# Reading a minibinder's interface with a bacterial DNA repair protein

The target is a bacterial DNA repair protein, or possibly one domain of it.

Target sequence: MKKEMIKNNVTKIHEVGIVYKRKLFDEMITIKSSRDIDTFLRKTIDLEIVDLKEVFWVILLNNSHKILGLSEIGVGDAKGVIVNTIEIFQLAIKTNATSIVICHNHPSGKLVASRQDKSITQKIKQAAELFSIKLLDHIIITSEHYYSFSDDMIL

A 68-residue minibinder is our first baseline, the design each variant must beat.

Starting sequence: GEDTKIFRFYLNEDIKAVVEENEDYVQAKYPNGTIDRAEAEDFESRSELLLYMLRKMDEYEEELEEEQ

Co-folded model of the target and the binder:
Amino acid sequence: MKKEMIKNNVTKIHEVGIVYKRKLFDEMITIKSSRDIDTFLRKTIDLEIVDLKEVFWVILLNNSHKILGLSEIGVGDAKGVIVNTIEIFQLAIKTNATSIVICHNHPSGKLVASRQDKSITQKIKQAAELFSIKLLDHIIITSEHYYSFSDDMIL
Amino acid sequence: GEDTKIFRFYLNEDIKAVVEENEDYVQAKYPNGTIDRAEAEDFESRSELLLYMLRKMDEYEEELEEEQ
């Protein structure tokens, strides 16, 4: 009997077209700080796009703050990025996530939350409350640095 | 549950919607008096009910943006 195939619901979600990445339970990454999120992102995403275009991601976490997966939920063009907020909660339900982190990059290298960044953060935080899901942070990255809403006490 | 939870959704400092939620229904009231309401009995799960209401609130917001 293939133990991995039978017990791993996460693999089935990935196979149904949701971009999702999960290690075995004892190999799962635990998030304790904003630095952990930045480290995970840089090891996981395509760093070549960080200076080229704006991309928005969601990180899905369980009750122990272990990462269940990462998904791209918006890709920008010259006019900005459109974030699919419904998809965030669809993914959270399918993975049984109880917490999320949202992330995006600034190709310009500017490490400041825009009005639009704050607005989308507020929208996602409020929506998460309906689902009893906690938004733990919003992380902005550039090629060399990161900014955390939670560290700056504006989450 | 017997208790109705009330959520006040804001855009910046303005109320965007007032949402009432209990085991029987979820209802969103908007500043213009429009109401979206979903009954729990019409959905197979709580998750589907909540996703439906989130979608309705997004549609309302999109309609407002198109009017500007």

The site is largely helical, with hydrophobic target residues Ile86, Phe89, Ile93, Ala127, Leu130 and Phe131 flanked by polar Lys123, Gln126 and Glu129. The binder meets it with its first strand and first helix. All structures and binding effects here come from computation, and none is measured.

## 1. p.Asn12Gln + p.Leu50Arg + p.Arg55Tyr + p.Asp58Glu

On the binder's strand, Asn12 grazes target Gln122. On its helix, Leu50 meets target Phe131, Arg55 meets Ile86, and Asp58 forms a salt bridge with Lys123. Is predicted binding lost?

Result: Yes, it declines sharply, and no reliable pose emerges. Arginine may suit the hydrophobic patch poorly, but no swap is isolated.

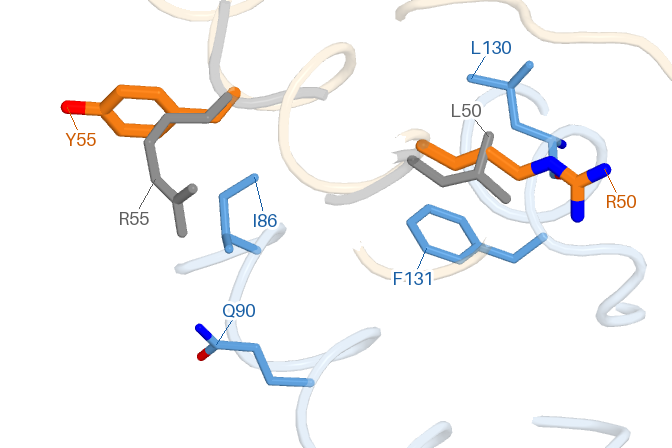
Swaps p.Leu50Arg and p.Arg55Tyr overlaid on the earlier pose (old side chains gray, new orange), with target Ile86, Gln90, Leu130 and Phe131 in blue. Only one of the repeated predictions is pictured each time, with dashes for its possible hydrogen bonds; the text follows the consensus of the predictions, so the two can differ.

## 2. p.Phe7Trp + p.Leu51Val + p.Met57Ile + p.Glu61Gln

Strand residue Phe7 lies against target Glu129 and Leu130. Helix residue Leu51 contacts target Phe89, Gln90, Ile93 and Phe131, while Met57 brushes Leu130 and Glu61 pairs with Lys123. Should this variant stick better?

Result: No, predicted binding is much worse, and the placement is uncertain. Shortening the central leucine and neutralizing the glutamate are both plausible causes.

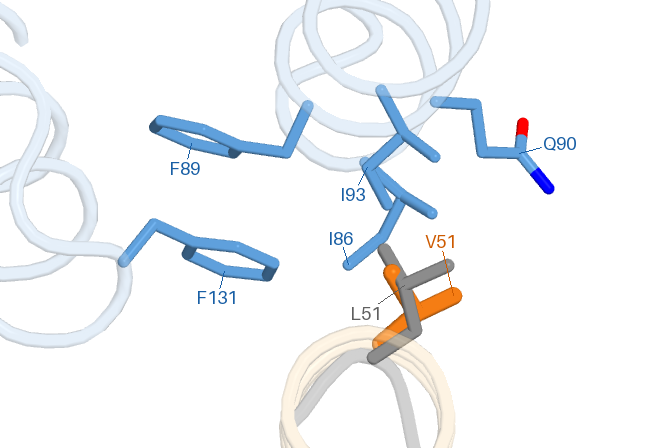
Swap p.Leu51Val beside target Ile86, Phe89, Gln90, Ile93 and Phe131.

## 3. p.Phe9Trp + p.Tyr10Lys + p.Glu21Ile + p.Ser47Ala

Phe9 covers target Gln126, Ala127 and Leu130, and Tyr10 makes a backbone hydrogen bond with Gln126. Glu21, on the second strand, has no steady partner; helix residue Ser47 touches target Ile93. Would you estimate improved, impaired or maintained binding?

Result: Likely improved, giving a new baseline. Trp9, Lys10 and Ala47 keep their predecessors' contacts, and Ile21 reaches target Leu130 as Phe7 leaves it. A more hydrophobic face may help, though the credit cannot be divided.

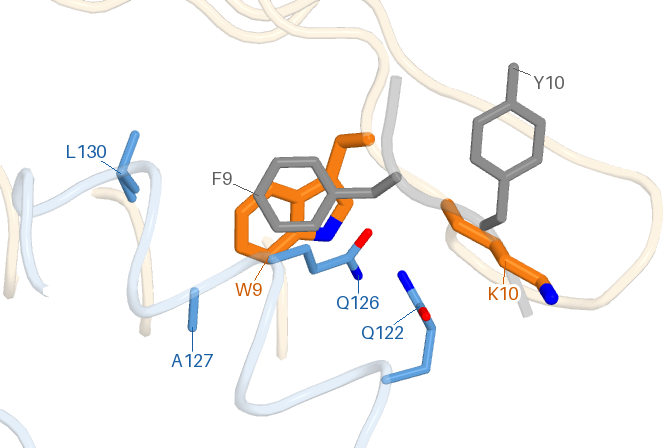
Swaps p.Phe9Trp and p.Tyr10Lys near target Gln122, Gln126, Ala127 and Leu130.

## 4. p.Lys5Arg

Lys5, on the first strand, has no consistent target contact. Does predicted binding suffer with arginine?

Result: No, it is preserved, and the baseline stays. Arg5 only skims target Glu129, Leu130 and Ser132, probably too lightly to matter.

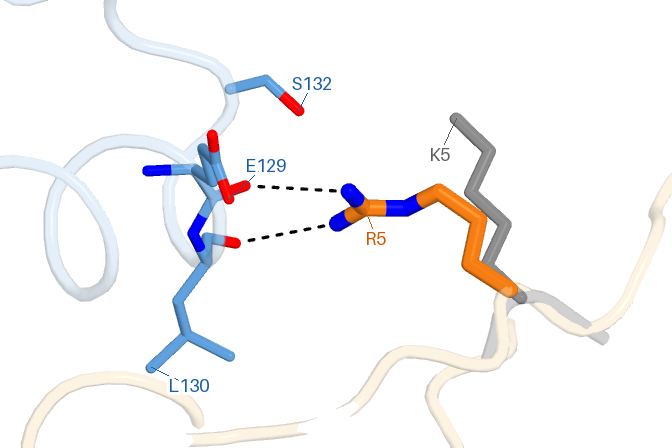
Swap p.Lys5Arg near target Glu129, Leu130 and Ser132.

## 5. p.Lys10Pro + p.Val19Ala + p.Leu50Ile + p.Glu61Asp

Lys10's backbone bonds to target Gln126, Leu50 rests against Leu130 and Phe131, and Glu61 pairs with Lys123. Second-strand Val19 has no steady partner. Do you expect a tighter grip?

Result: No, predicted binding is far worse, with no dependable pose. Proline lacks an amide hydrogen and disrupts strands, making it one suspect among these swaps.

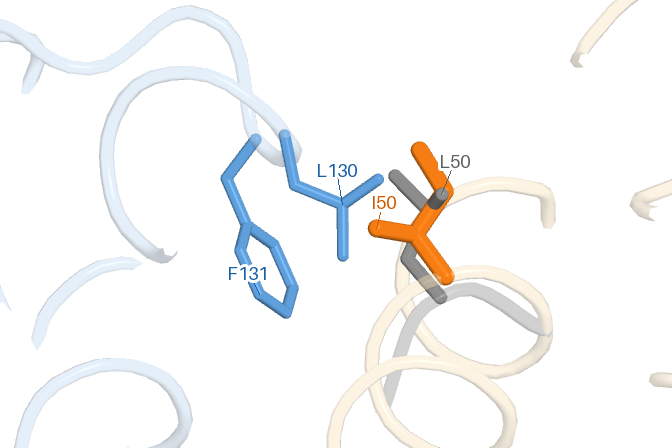
Swap p.Leu50Ile overlaid on the earlier pose, beside target Leu130 and Phe131.

## 6. p.Phe7Leu

Phe7 now leans on target Glu129. Is leucine likely to improve, impair or maintain binding?

Result: It likely improves it and joins the baseline. Leu7 merely brushes target Leu130, and binder Asp58 loses its salt bridge with Lys123, so the contacts do not explain the gain.

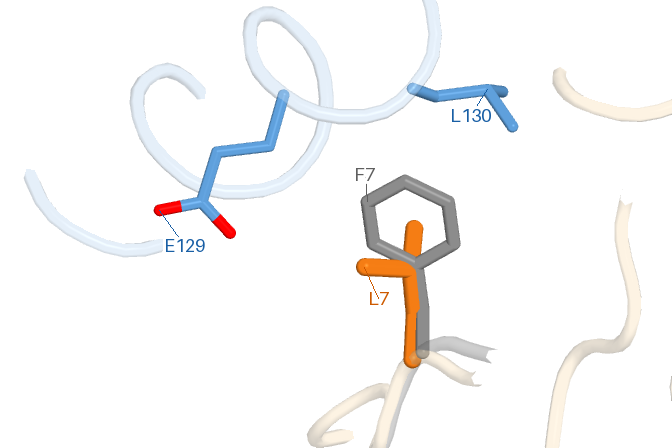
Swap p.Phe7Leu beside target Glu129 and Leu130.

## 7. p.Asp58Met

Helix residue Asp58 now hydrogen-bonds to target Thr85. Is predicted binding lost with methionine?

Result: No, it is gained, and Met58 is carried forward. It settles against target Thr85 and Ile86, where a flexible nonpolar chain plausibly fits better than a charge. Binder Met57 gains target Leu130 as Trp9 releases it, and binder Glu65 forms a salt bridge with Lys123.

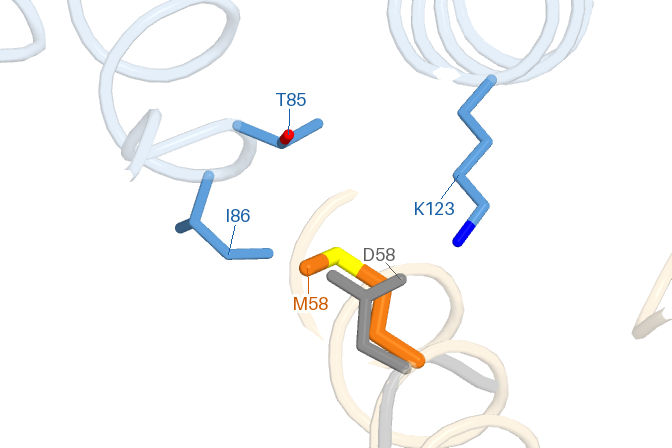
Swap p.Asp58Met with target Thr85, Ile86 and Lys123.

## 8. p.Leu50Lys

Leu50 sits against target Leu130 and Phe131. Should lysine make the binder stick better?

Result: No, predicted binding stays roughly level, so the baseline stands. Lys50 keeps both partners and hydrogen-bonds to the backbone of target Leu130, while Met57 loses that residue. Lysine's hydrocarbon stem apparently substitutes for leucine.

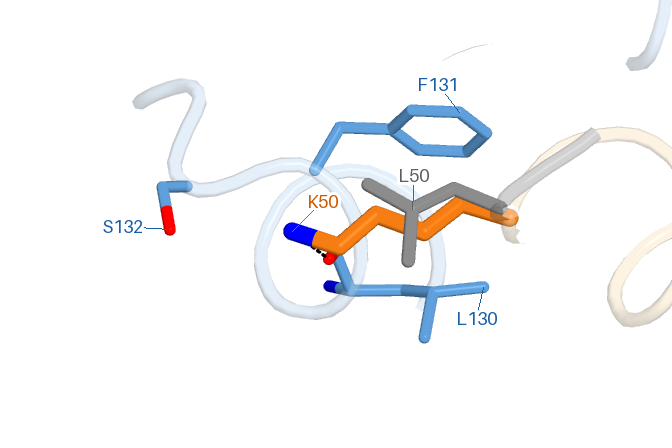
Swap p.Leu50Lys near target Leu130, Phe131 and Ser132.

## 9. p.Lys10Tyr + p.Leu50Ile

Lys10 supplies the backbone bond to target Gln126; Leu50 contacts Leu130 and Phe131. What is your estimate: improved, impaired or maintained?

Result: Binding is likely much impaired. Both positions keep their contacts and Trp9 regains target Leu130, but Leu51 loses Phe89 and Ile93, and Glu65 loses Lys123. Isoleucine's branching near the backbone may unsettle the helix, though the tyrosine could contribute.

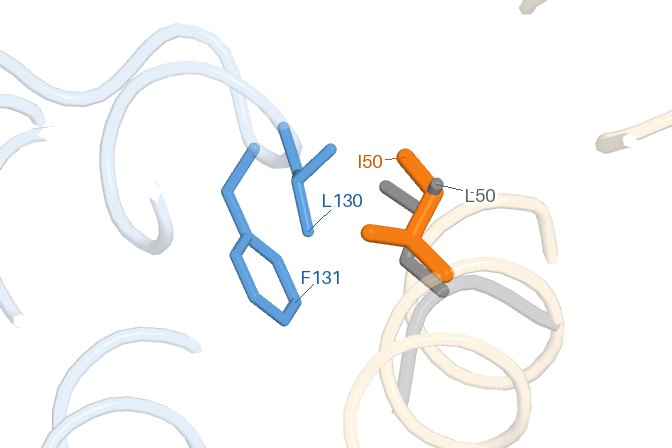
Swap p.Leu50Ile against target Leu130 and Phe131.

## 10. p.Leu7Phe

In the current baseline, Leu7 contacts target Glu129 and Leu130. Does restoring phenylalanine cost predicted binding?

Result: Yes, it declines. Phe7 keeps those partners, but binder Lys5, Met57 and Glu65 lose target Glu129, Leu130 and Lys123, respectively. The ring may hinder the binder's seating, which would also fit variant 6.

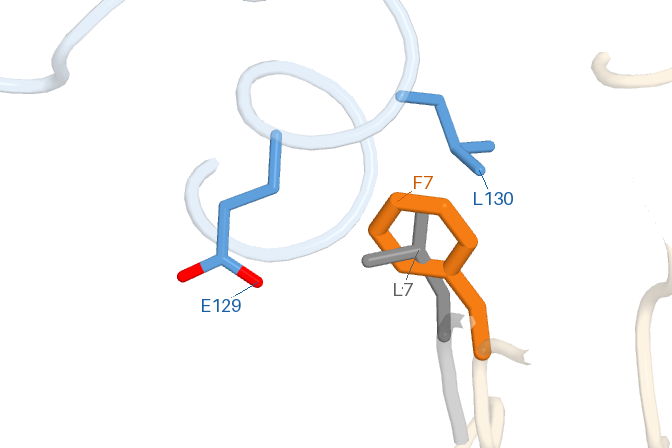
Swap p.Leu7Phe beside target Glu129 and Leu130.

## 11. p.Ala47Leu

Helix residue Ala47 touches target Ile93. Do you expect leucine to hold on better?

Result: No, predicted binding is far worse. Leu47 still meets target Ile93, so the contacts offer no explanation; the space may suit only a small side chain.

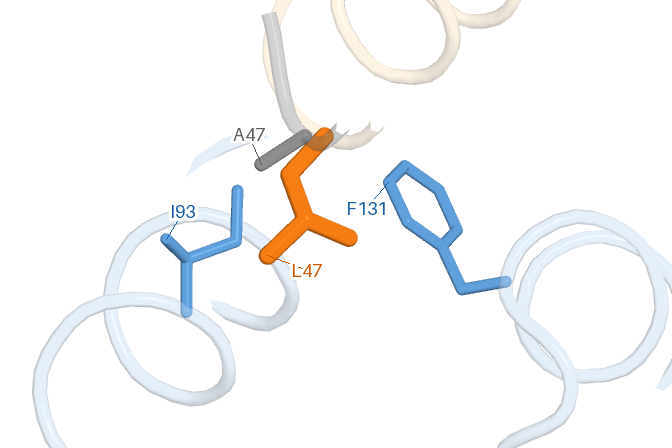
Swap p.Ala47Leu near target Ile93 and Phe131.

## 12. p.Lys5Arg + p.Ile15Ala

Lys5 now hydrogen-bonds to the backbone of target Glu129, while second-strand Ile15 has no steady partner. Is binding likely improved, impaired or maintained?

Result: Likely improved, and both swaps enter the baseline. Arg5 bonds to the backbones of target Glu129 and Leu130 and to Ser132; Ala15 makes no lasting contact. Arginine's forked tip suits such a cluster of acceptors, but alone it was neutral in variant 4, so Ala15 or the intervening swaps may matter.

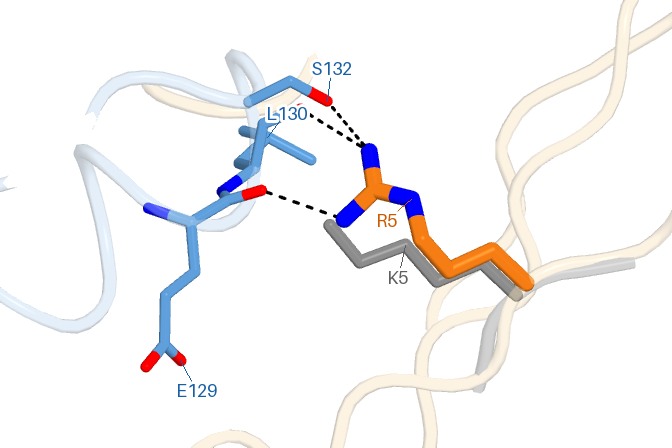
Swap p.Lys5Arg with target Glu129, Leu130 and Ser132.

## 13. p.Leu50Lys

Leu50 still contacts target Leu130 and Phe131. With Arg5 present, does lysine weaken predicted binding?

Result: No, it is preserved, and the baseline is unchanged. Lys50 keeps both partners and adds its bond to the target Leu130 backbone, perhaps offset by Arg5 losing Ser132 and Met57 losing Leu130.

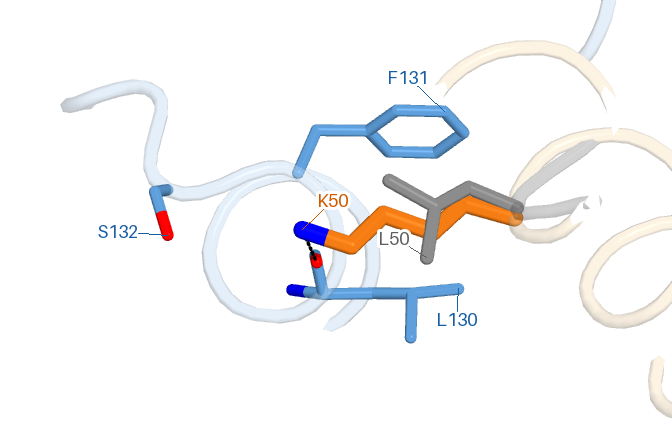
Swap p.Leu50Lys beside target Leu130, Phe131 and Ser132.

## 14. p.Ile21Asp

From the second strand, Ile21 reaches target Leu130. Should aspartate stick better?

Result: No, predicted binding stays about where it was, and Ile21 remains. Asp21 has no steady partner, while Arg5 loses target Ser132, Leu7 loses Glu129 and Met57 loses Leu130. These contacts seem individually dispensable.

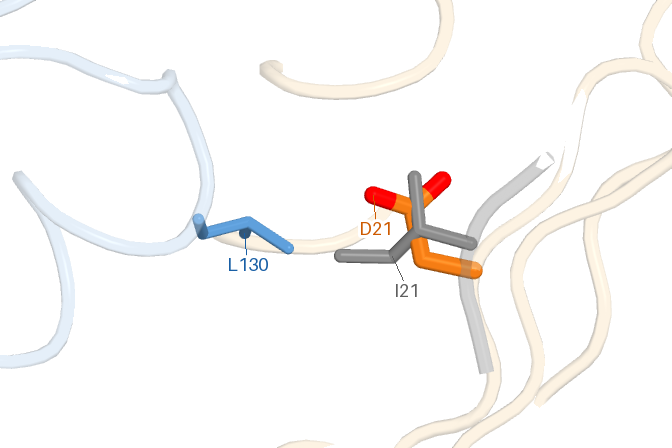
Swap p.Ile21Asp near target Leu130.

## 15. p.Lys16Glu + p.Leu50Lys

Second-strand Lys16 makes no consistent contact, and Leu50 lies against target Leu130 and Phe131. Would you estimate a gain, a loss or neither?

Result: Binding is likely maintained, and the baseline stays. Lys50 repeats its earlier contacts, and Met57 again loses target Leu130. Glu16 finds no partner, which may be why the charge reversal is tolerated.

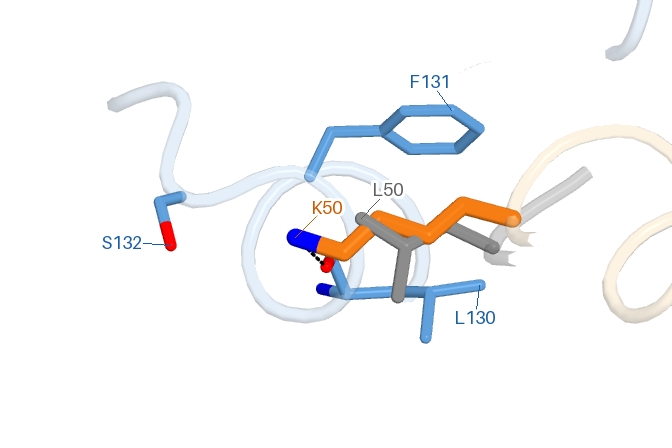
Swap p.Leu50Lys with target Leu130, Phe131 and Ser132.

## 16. p.Leu7Tyr + p.Trp9Tyr + p.Ala47Phe + p.Arg55Ala

Leu7 contacts target Glu129 and Leu130, Trp9 covers Gln126 and Ala127, Ala47 touches Ile93, and Arg55 meets Ile86. Is predicted binding lost?

Result: Yes, it falls steeply, and the pose shifts. Tyr7 adds a bond to the target Gln126 backbone, Phe47 adds Phe131, and Ala55 keeps Ile86. However, Tyr9 loses target Ala127, Leu51 loses Ile93, Ile21 loses Leu130 and Arg5 loses Ser132. Bulk at 7 and 47 may displace the binder, consistent with variants 10 and 11.

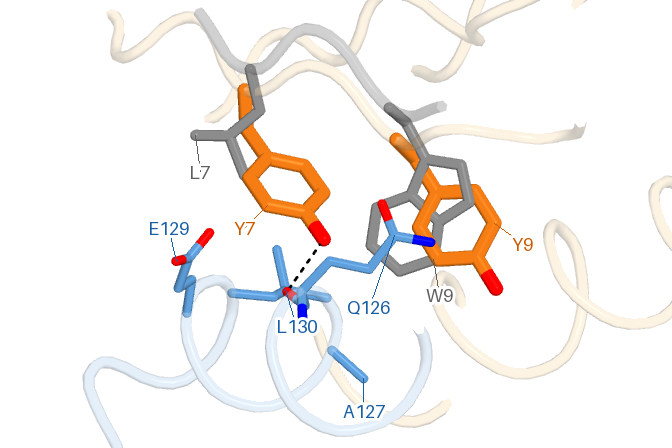
Swaps p.Leu7Tyr and p.Trp9Tyr, with the old binder overlaid on the new pose, near target Gln126, Ala127, Glu129 and Leu130.

## What the target asks of a binder

Variant 12 is the best overall, with a confidently modelled interface and far better predicted binding than the start. It carries p.Lys5Arg + p.Phe7Leu + p.Phe9Trp + p.Tyr10Lys + p.Ile15Ala + p.Glu21Ile + p.Ser47Ala + p.Asp58Met.

Final sequence: GEDTRILRWKLNEDAKAVVEINEDYVQAKYPNGTIDRAEAEDFESRAELLLYMLRKMMEYEEELEEEQ

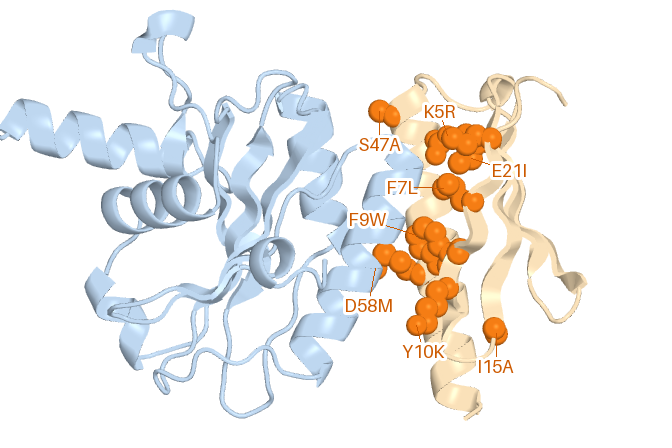
The final complex, target pale blue and binder pale orange, with side chains that differ from the start as orange spheres.

The predictions favor a hydrophobic helix face, with binder Leu51 and Leu54 spanning target Ile86, Phe89, Ile93, Ala127 and Phe131, and Met58 against Thr85 and Ile86. Binder position 47 does best small, 50 accepts leucine or lysine, and acidic 61 and 65 pair with target Lys123.

On the strand, the favored design has leucine at 7, tryptophan at 9 over target Gln126 and Ala127, a backbone bond from 10, and arginine at 5 reaching toward target Ser132. Position 21 is forgiving.

The predictions argue against bulk at 47 and an aromatic ring at 7. Proline at 10, isoleucine or arginine at 50, and valine at 51 also deserve caution, though they appear only in combinations.